# Minibinder design against the flagellar secretion chaperone FliS

Target, bacterial FliS: MGEMIWHHLPLFLARGTAMVDILDAYKETAITTMDRGKLVVMLYEGAIRFLRMAMEQIDAKDYIAKGRYIGRAQDIIWELNSVLNMELGGQIAQNLRSLYLYMNRRLNQANIKADKQIIQEVISLLEILHQGWKAIAE

Starting binder: MKKVIKALKKLLKKLEGDDDDDDDSPIGMVKKFLRSAIKVYTKALKEADGGGDPEEAKEKATEILFQAVLKNV

Predicted complex (target, then binder):
């Protein structure tokens, strides 16, 4: 059940799912006014933040919270994959799709094994791409 | 535009030292993304040197990249 505030919010407004709802709102706003680069950068930052939180929860032995944070990061990565323009994006879109699929497969393994090294592998890939997108968006 | 190219080349250089003939590896794919982005901006820089507005050329190159990653925008 939860508090009245929780009931008046969409199911995705739990703290982790707020990033997915922000993506949907930014898609509508970014079409007209917002730099699309800032949206991509924010999605990368959110995914990295959730993965760092998952590593903290492994240290705290809170494996339920760890699974939630990994899942939220995976939701962002799936959204990034779903918005790729495979018709017009050419090799860039194909490479990013392969990377996003790889990341989600690795994160499934990290979740099953509670393995911080696999999470760090995915964070490292996301950080390089994030730095690239930040350079592009500036 | 040269600043973006320099930043992207710096990132690519940090990944050199791997055997990067494996385009199927995750590092190889990141390298390929960086090379493709550099190519888009290098072409735009050459077009601006041909008499165009450099900021307009940068915006068009950036748009090409974001059209690839943000469908229907």
């Amino acid at each position: 059940m939860g508090e009245m505030i929780w009931h008046h919010l969409p199911l995705f407004l739990a703290r982790g799912t707020a990033m997915v709802d922000i993506l949907d709102a930014y898609k509508e706003t970014a079409i007209t006014t917002m730099d699309r680069g800032k949206l991509v950068v924010m999605l990368y930052e959110g995914a990295i933040r959730f993965l760092r939180m998952a590593m903290e929860q492994i240290d705290a032995k809170d494996y339920i919270a760890k699974g939630r944070y990994i899942g939220r990061a995976q939701d962002i990565i799936w959204e990034l994959n779903s918005v790729l323009n495979m018709e017009l994006g050419g090799q860039i879109a194909q490479n990013l799709r392969s990377l996003y699929l790889y990341m989600n497969r690795r994160l499934n393994q990290a979740n099953i094994k509670a393995d911080k090294q696999i999470i760090q592998e995915v964070i490292s890939l996301l950080e390089i791409l994030h730095q690239g997108w930040k350079a592009i968006a500036e | 535009m040269k600043k973006v190219i320099k930043a992207l080349k710096k990132l690519l250089k940090k990944l050199e030292g791997d055997d990067d003939d494996d385009d199927d590896s995750p590092i190889g794919m990141v390298k390929k993304f960086l090379r493709s982005a550099i190519k888009v901006y290098t072409k735009a820089l050459k077009e601006a040197d041909g008499g165009g507005d450099p900021e307009e050329a940068k915006e068009k190159a950036t748009e090409i990249l974001f059209q690839a990653v943000l469908k229907n925008v």

All structures and binding outcomes here were computed, not measured.

## F33T/Y41E

The binder's Phe33, in helix 2, lay against the target's Ile92, Leu96, Leu129 and Trp133, while its Tyr41 touched target Ile136. What F33T/Y41E produced was weaker predicted binding. Threonine kept only Leu96, and glutamate scarcely reached Ile136. Small or charged side chains probably covered these hydrophobic surfaces poorly, though neither mutation could be blamed individually.

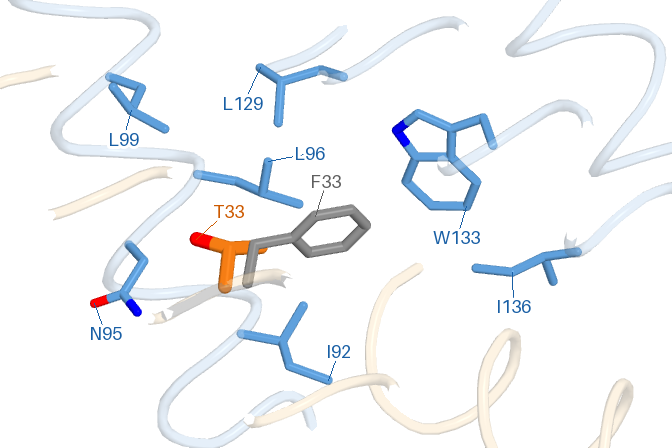
F33T near target Ile92, Leu96, Leu129 and Trp133, with the old side chain gray, the new one orange and target residues blue. Throughout, dashed lines are the polar contacts of just the one model drawn; the discussion ignores those that don't recur across predictions.

## F33M/Q67N

This mutant replaced the same binder phenylalanine along with Gln67, which grazed target Arg36 and Asn85 from helix 3. It came out behind the current lead, still the starting design, in predicted binding. Methionine met target Asn95, Leu96 and Leu99 but left Ile92, Leu129 and Trp133. Asn67 hydrogen-bonded to Arg36 and, through backbone, to Asn85, which apparently could not make up for the lost hydrophobic cover.

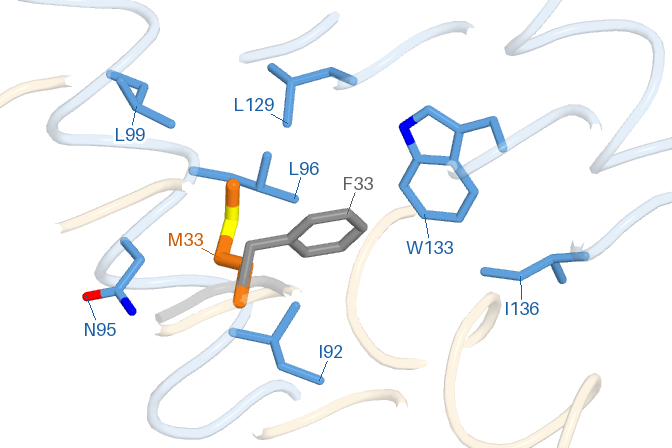
F33M among target Ile92, Asn95, Leu96, Leu99, Leu129 and Trp133.

## L11F

In binder helix 1, Leu11 rested against target Gln131. The prediction for L11F was that binding went down. The ring retained Gln131 and added target Gly132, so the contacts did not explain the loss. A rigid aromatic group may have fitted awkwardly against this target helix.

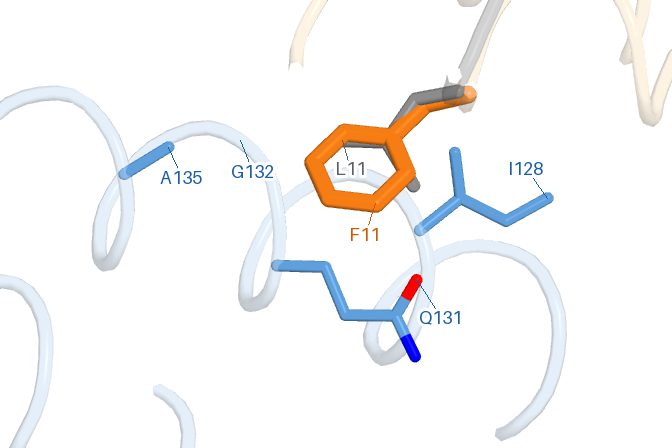
L11F beside target Ile128, Gln131, Gly132 and Ala135.

## Y41F

Y41F removed the hydroxyl from the binder ring touching target Ile136. It left predicted binding essentially unaltered and was not kept. Phenylalanine held the same contact, suggesting that the hydroxyl contributed little in this design.

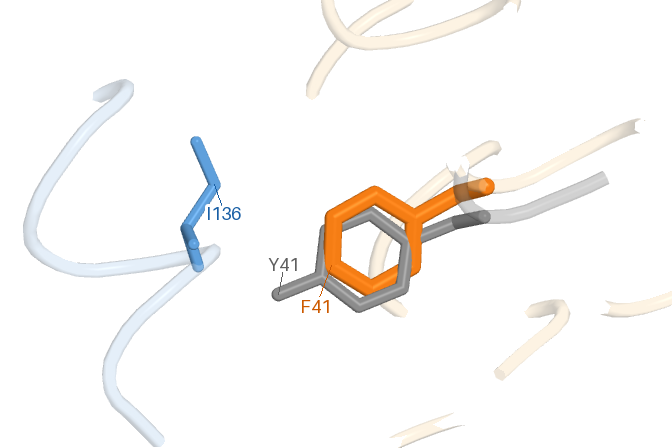
Y41F next to target Ile136.

## Y41I/V73E

Binder Tyr41, against target Ile136, was changed together with the terminal Val73, against target Arg36. The modelled mutant fell behind the current lead. Isoleucine barely reached Ile136, and glutamate made no lasting target contact, despite the possible attraction to arginine. Either loss of packing could have been responsible.

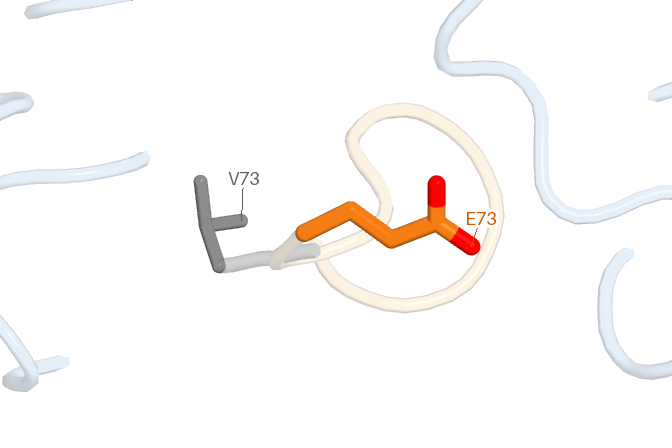
V73E, with the old binder laid onto the new pose and no target residue close enough to be drawn.

## L11I/Q67N

This pair altered binder Leu11, on target Gln131, and binder Gln67, at the fringe of target Arg36 and Asn85. Predicted binding was about flat, and the current lead stayed. Isoleucine preserved the Gln131 contact, and asparagine hydrogen-bonded to Arg36. A similarly sized aliphatic residue seemed acceptable at position 11, while the new bond brought no evident net gain.

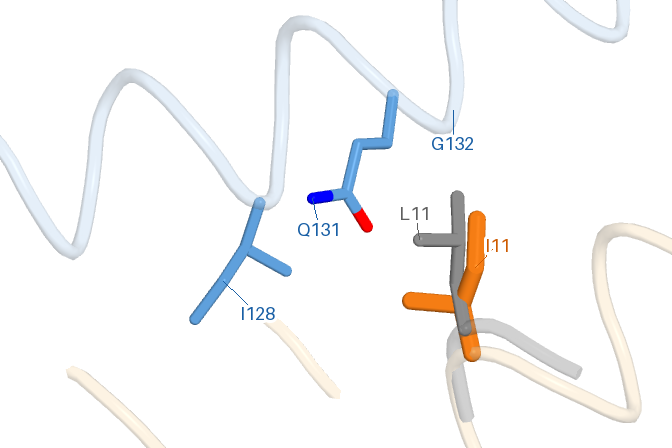
L11I beside target Ile128, Gln131 and Gly132.

## F33L

Binder Phe33 was now changed alone, in its hollow between target Ile92, Leu96, Leu129 and Trp133. F33L gave roughly unchanged predicted binding and was not adopted. Leucine kept Ile92 and Leu96 and added Asn95, while giving up Leu129 and Trp133. An aromatic ring thus appeared dispensable. Unlike threonine and methionine, leucine still reached Ile92, which may have mattered.

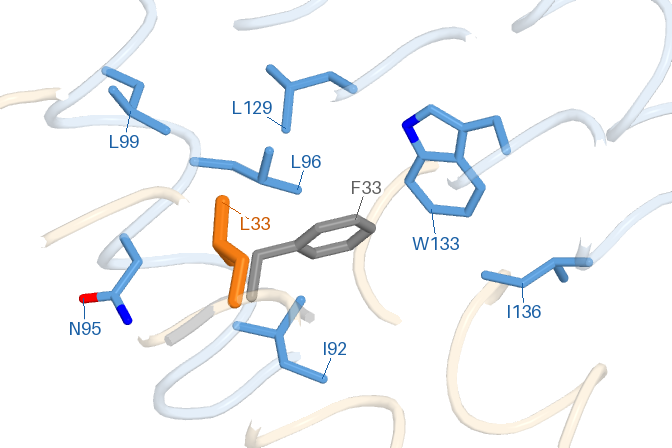
F33L among target Ile92, Asn95, Leu96, Leu129 and Trp133.

## L11K/K71E

Binder Leu11 touched target Gln131, and Lys71, in the binder's tail, lay against target Asn85 and formed a backbone-to-backbone hydrogen bond with Val83. L11K/K71E came out far behind the current lead in the prediction. The binder could not be placed reliably, so no new contacts could be read. Charging a hydrophobic position, reversing the tail residue's charge, or both may have disrupted docking.

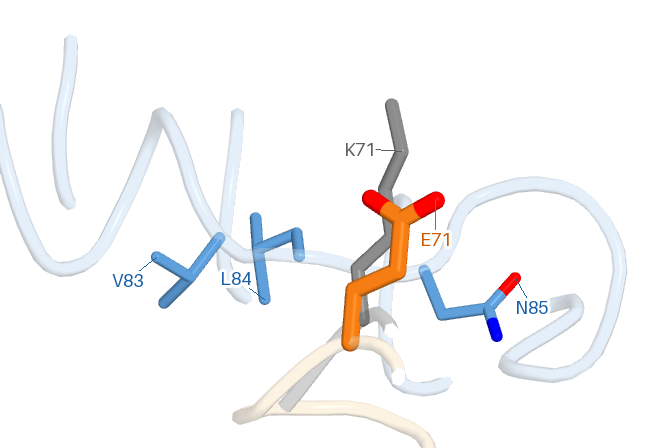
K71E with target Val83, Leu84 and Asn85.

## M29L

Met29, in binder helix 2, contacted target Ser98 and Leu99. For M29L, predicted binding went up, and the mutant became the current lead. Leucine retained both partners and added target Asn95, while binder Leu70 gained target Val83. The branched, less flexible side chain probably sat more snugly against the target helix.

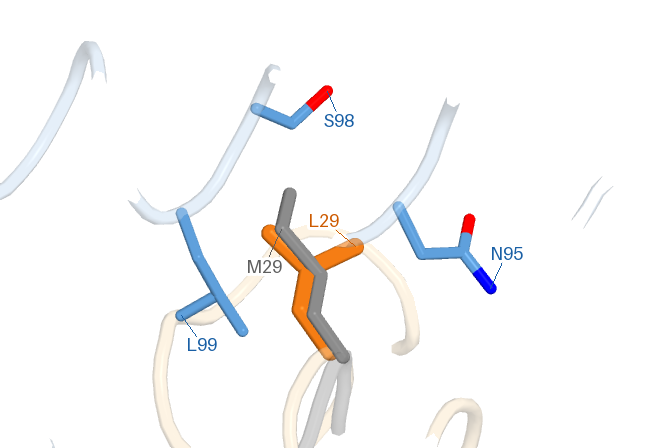
M29L against target Asn95, Ser98 and Leu99.

## L8H/V69Y

In the current lead, binder Leu8 touched target Gly132, and binder Val69, at the end of helix 3, touched target Leu84 and Trp133. L8H/V69Y produced weaker predicted binding. Histidine hydrogen-bonded to the Gly132 backbone and reached Ile136. Tyrosine met target Val40, Leu84, Leu96 and Trp133, with hydrogen bonds to Tyr44, Tyr100 and Trp133.

However, binder Phe33 lost Leu96, Tyr41 lost Ile136 and Leu70 lost Val40. The bulky tyrosine may have displaced its neighbors, or burying polar groups may have cost more than their bonds repaid.

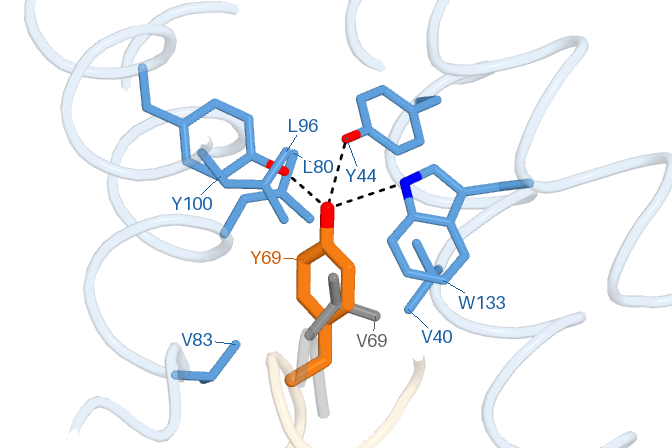
V69Y among target Val40, Tyr44, Leu96, Tyr100 and Trp133.

## T62Q

Thr62, in binder helix 3, only brushed target Ile136. T62Q came out ahead in predicted binding and joined M29L in the current lead. Glutamine lay against target Thr33 and hydrogen-bonded to the backbone of Ile136 and Glu138. Binder Tyr41 and Lys58 also gained bonds to that stretch of backbone. The longer side chain probably brought its amide within reach of free backbone groups where the target's last helix ends.

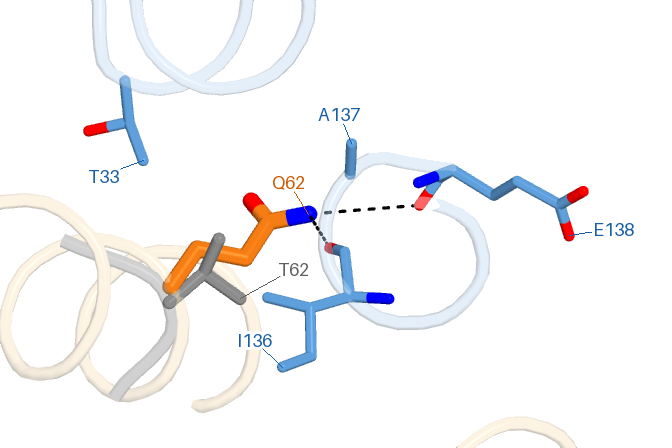
T62Q near target Thr33, Ile136, Ala137 and Glu138.

## E63L/V69I

Binder Glu63 formed a salt bridge with target Arg36 and a hydrogen bond with target Thr33, while binder Val69 now touched target Leu96 and Trp133. With E63L/V69I, predicted binding dropped. Leucine lost both polar interactions and only skimmed Thr33. Isoleucine kept Trp133 but exchanged Leu96 for Val40, and binder Tyr41 lost its bond to Ile136. The missing salt bridge was a plausible cause, although extra bulk at position 69 could also have contributed.

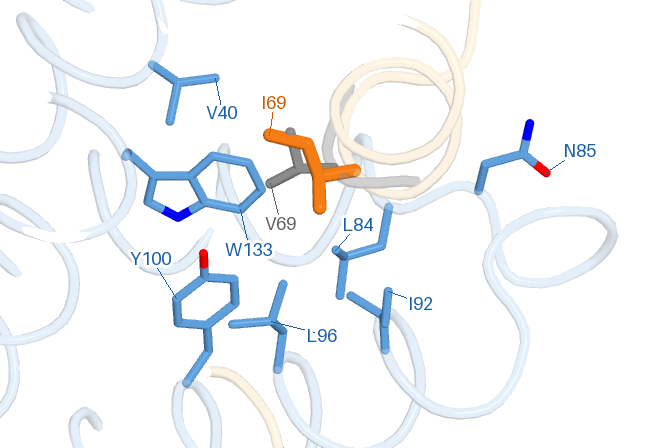
V69I near target Val40, Leu96 and Trp133.

## Q62G

Binder Gln62 touched target Thr33 and bonded to the backbone of Ile136 and Glu138. Q62G yielded weaker predicted binding, so glutamine stayed. Glycine made no persistent target contact, and the bond from binder Tyr41 to Ile136 disappeared. This supported a role for the glutamine side chain, though glycine may also have loosened the binder's helix.

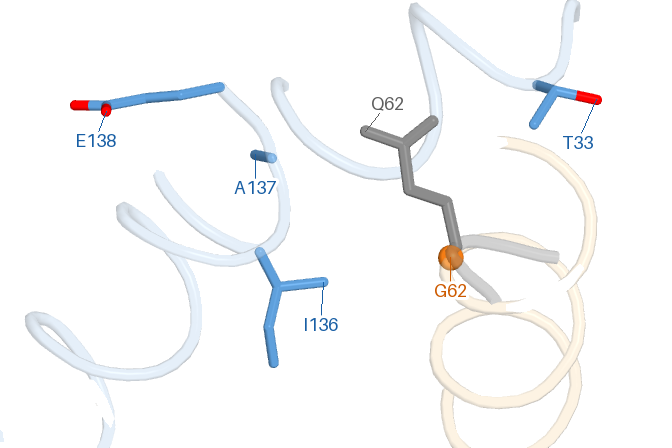
Q62G near target Thr33, Ile136 and Glu138.

## Y41F/V69A

Binder Tyr41 both touched target Ile136 and hydrogen-bonded to its backbone, and binder Val69 sat against target Leu96 and Trp133. The modelled mutant finished ahead of the current lead and replaced it, carrying both mutations forward. Phenylalanine kept the Ile136 contact without the bond, and alanine touched only Trp133. Binder Leu8 gained Ile136 as Val4 lost it, and binder Asn72 bonded to target Arg36.

A smaller residue at 69 may have let the helix settle better, consistent with the setbacks in mutants carrying tyrosine or isoleucine there. Y41F alone had been neutral, but in an earlier background, so alanine could not be given sole credit.

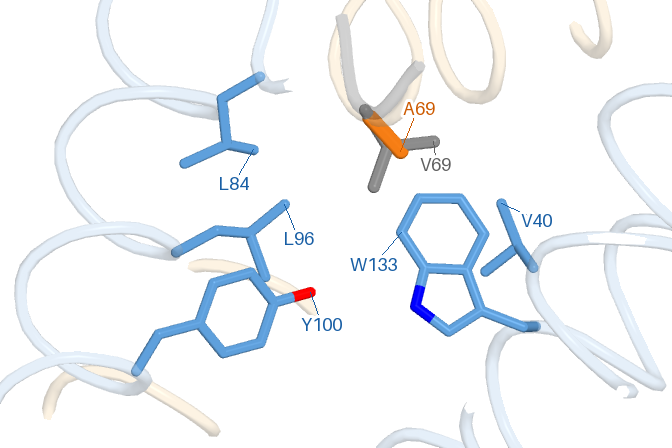
V69A near target Leu84, Leu96 and Trp133.

## A68Y

Binder Ala68 nestled against target Gly89 and Ile92 and shared a backbone hydrogen bond with Asn85. The prediction for A68Y was that binding declined. Tyrosine preserved all of these and added target Leu88, while binder Val4 lost target Ala135. The local contacts offered no clear explanation, though a large ring may have crowded the target loop.

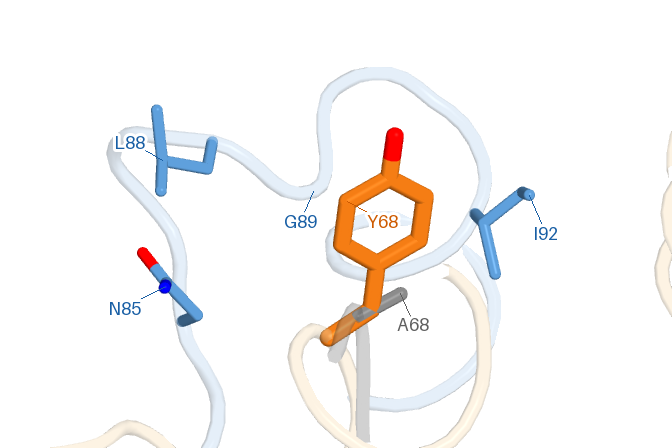
A68Y beside target Asn85, Leu88, Gly89 and Ile92.

## Q67D

Binder Gln67 made only glancing contact with target Asn85 and Leu88. Q67D left predicted binding about the same and was not retained. Aspartate formed a salt bridge with target Arg36 and a backbone hydrogen bond to Asn85, but binder Asn72 lost its own bond to Arg36. The arginine may simply have traded partners.

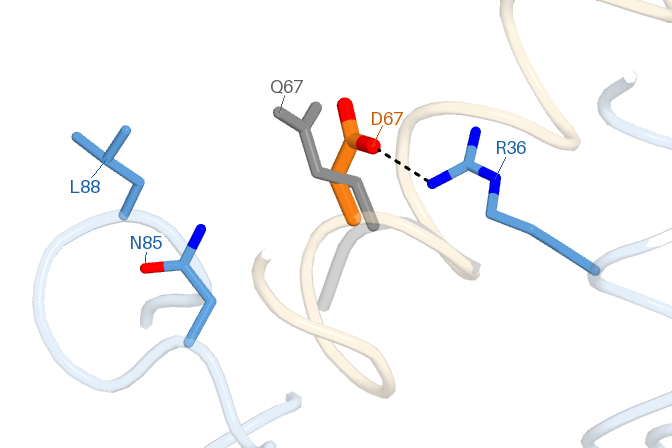
Q67D with target Arg36, Asn85 and Leu88.

## The best design

The best design combined M29L, Y41F, T62Q and V69A. Its predicted binding was far better than that of the starting binder, and its interface was modelled with confidence.

Final binder: MKKVIKALKKLLKKLEGDDDDDDDSPIGLVKKFLRSAIKVFTKALKEADGGGDPEEAKEKAQEILFQAALKNV

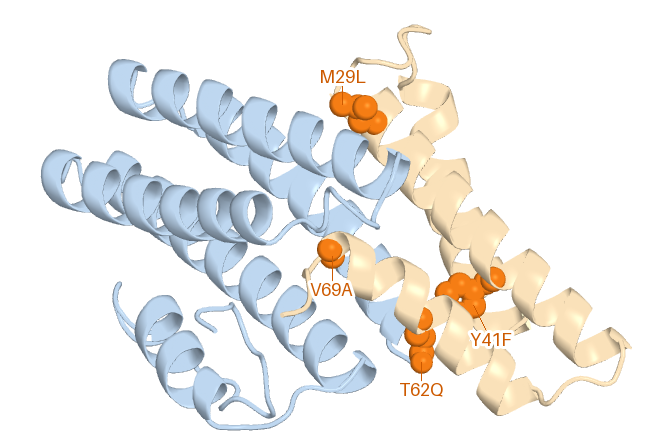
The final complex, with the target pale blue, the binder pale orange and side chains that differ from the start as orange spheres.

## What FliS wants from a binder

The predictions favored a largely hydrophobic interface. In binder helix 2, they preferred leucine to methionine at 29, against target Asn95, Ser98 and Leu99. They accepted phenylalanine or leucine at 33, over target Ile92 and Leu96, and an aromatic ring at 41, against target Ile136. Leucine or isoleucine suited position 11, beside target Gln131. Binder Val30, Phe66 and Leu70 also made broad hydrophobic contact but were never varied.

The favored polar arrangement had binder Gln62 reaching the target's C-terminal backbone and Glu63 paired with target Arg36. The backbone of binder residues 68 and 71 bonded to target Asn85 and Val83. Further bonds to Arg36 from position 67 brought no predicted gain. Alanine was favored at 68 and, less certainly, at 69, facing target Trp133.

The predictions argued against phenylalanine at 11, glycine at 62 and tyrosine at 68. Paired mutations also cast doubt on threonine or methionine at 33, glutamate or isoleucine at 41, larger residues at 69 and losing Glu63, and warned most strongly against L11K/K71E. Extra contacts alone were a poor guide to predicted binding, especially when they came from a bulkier ring.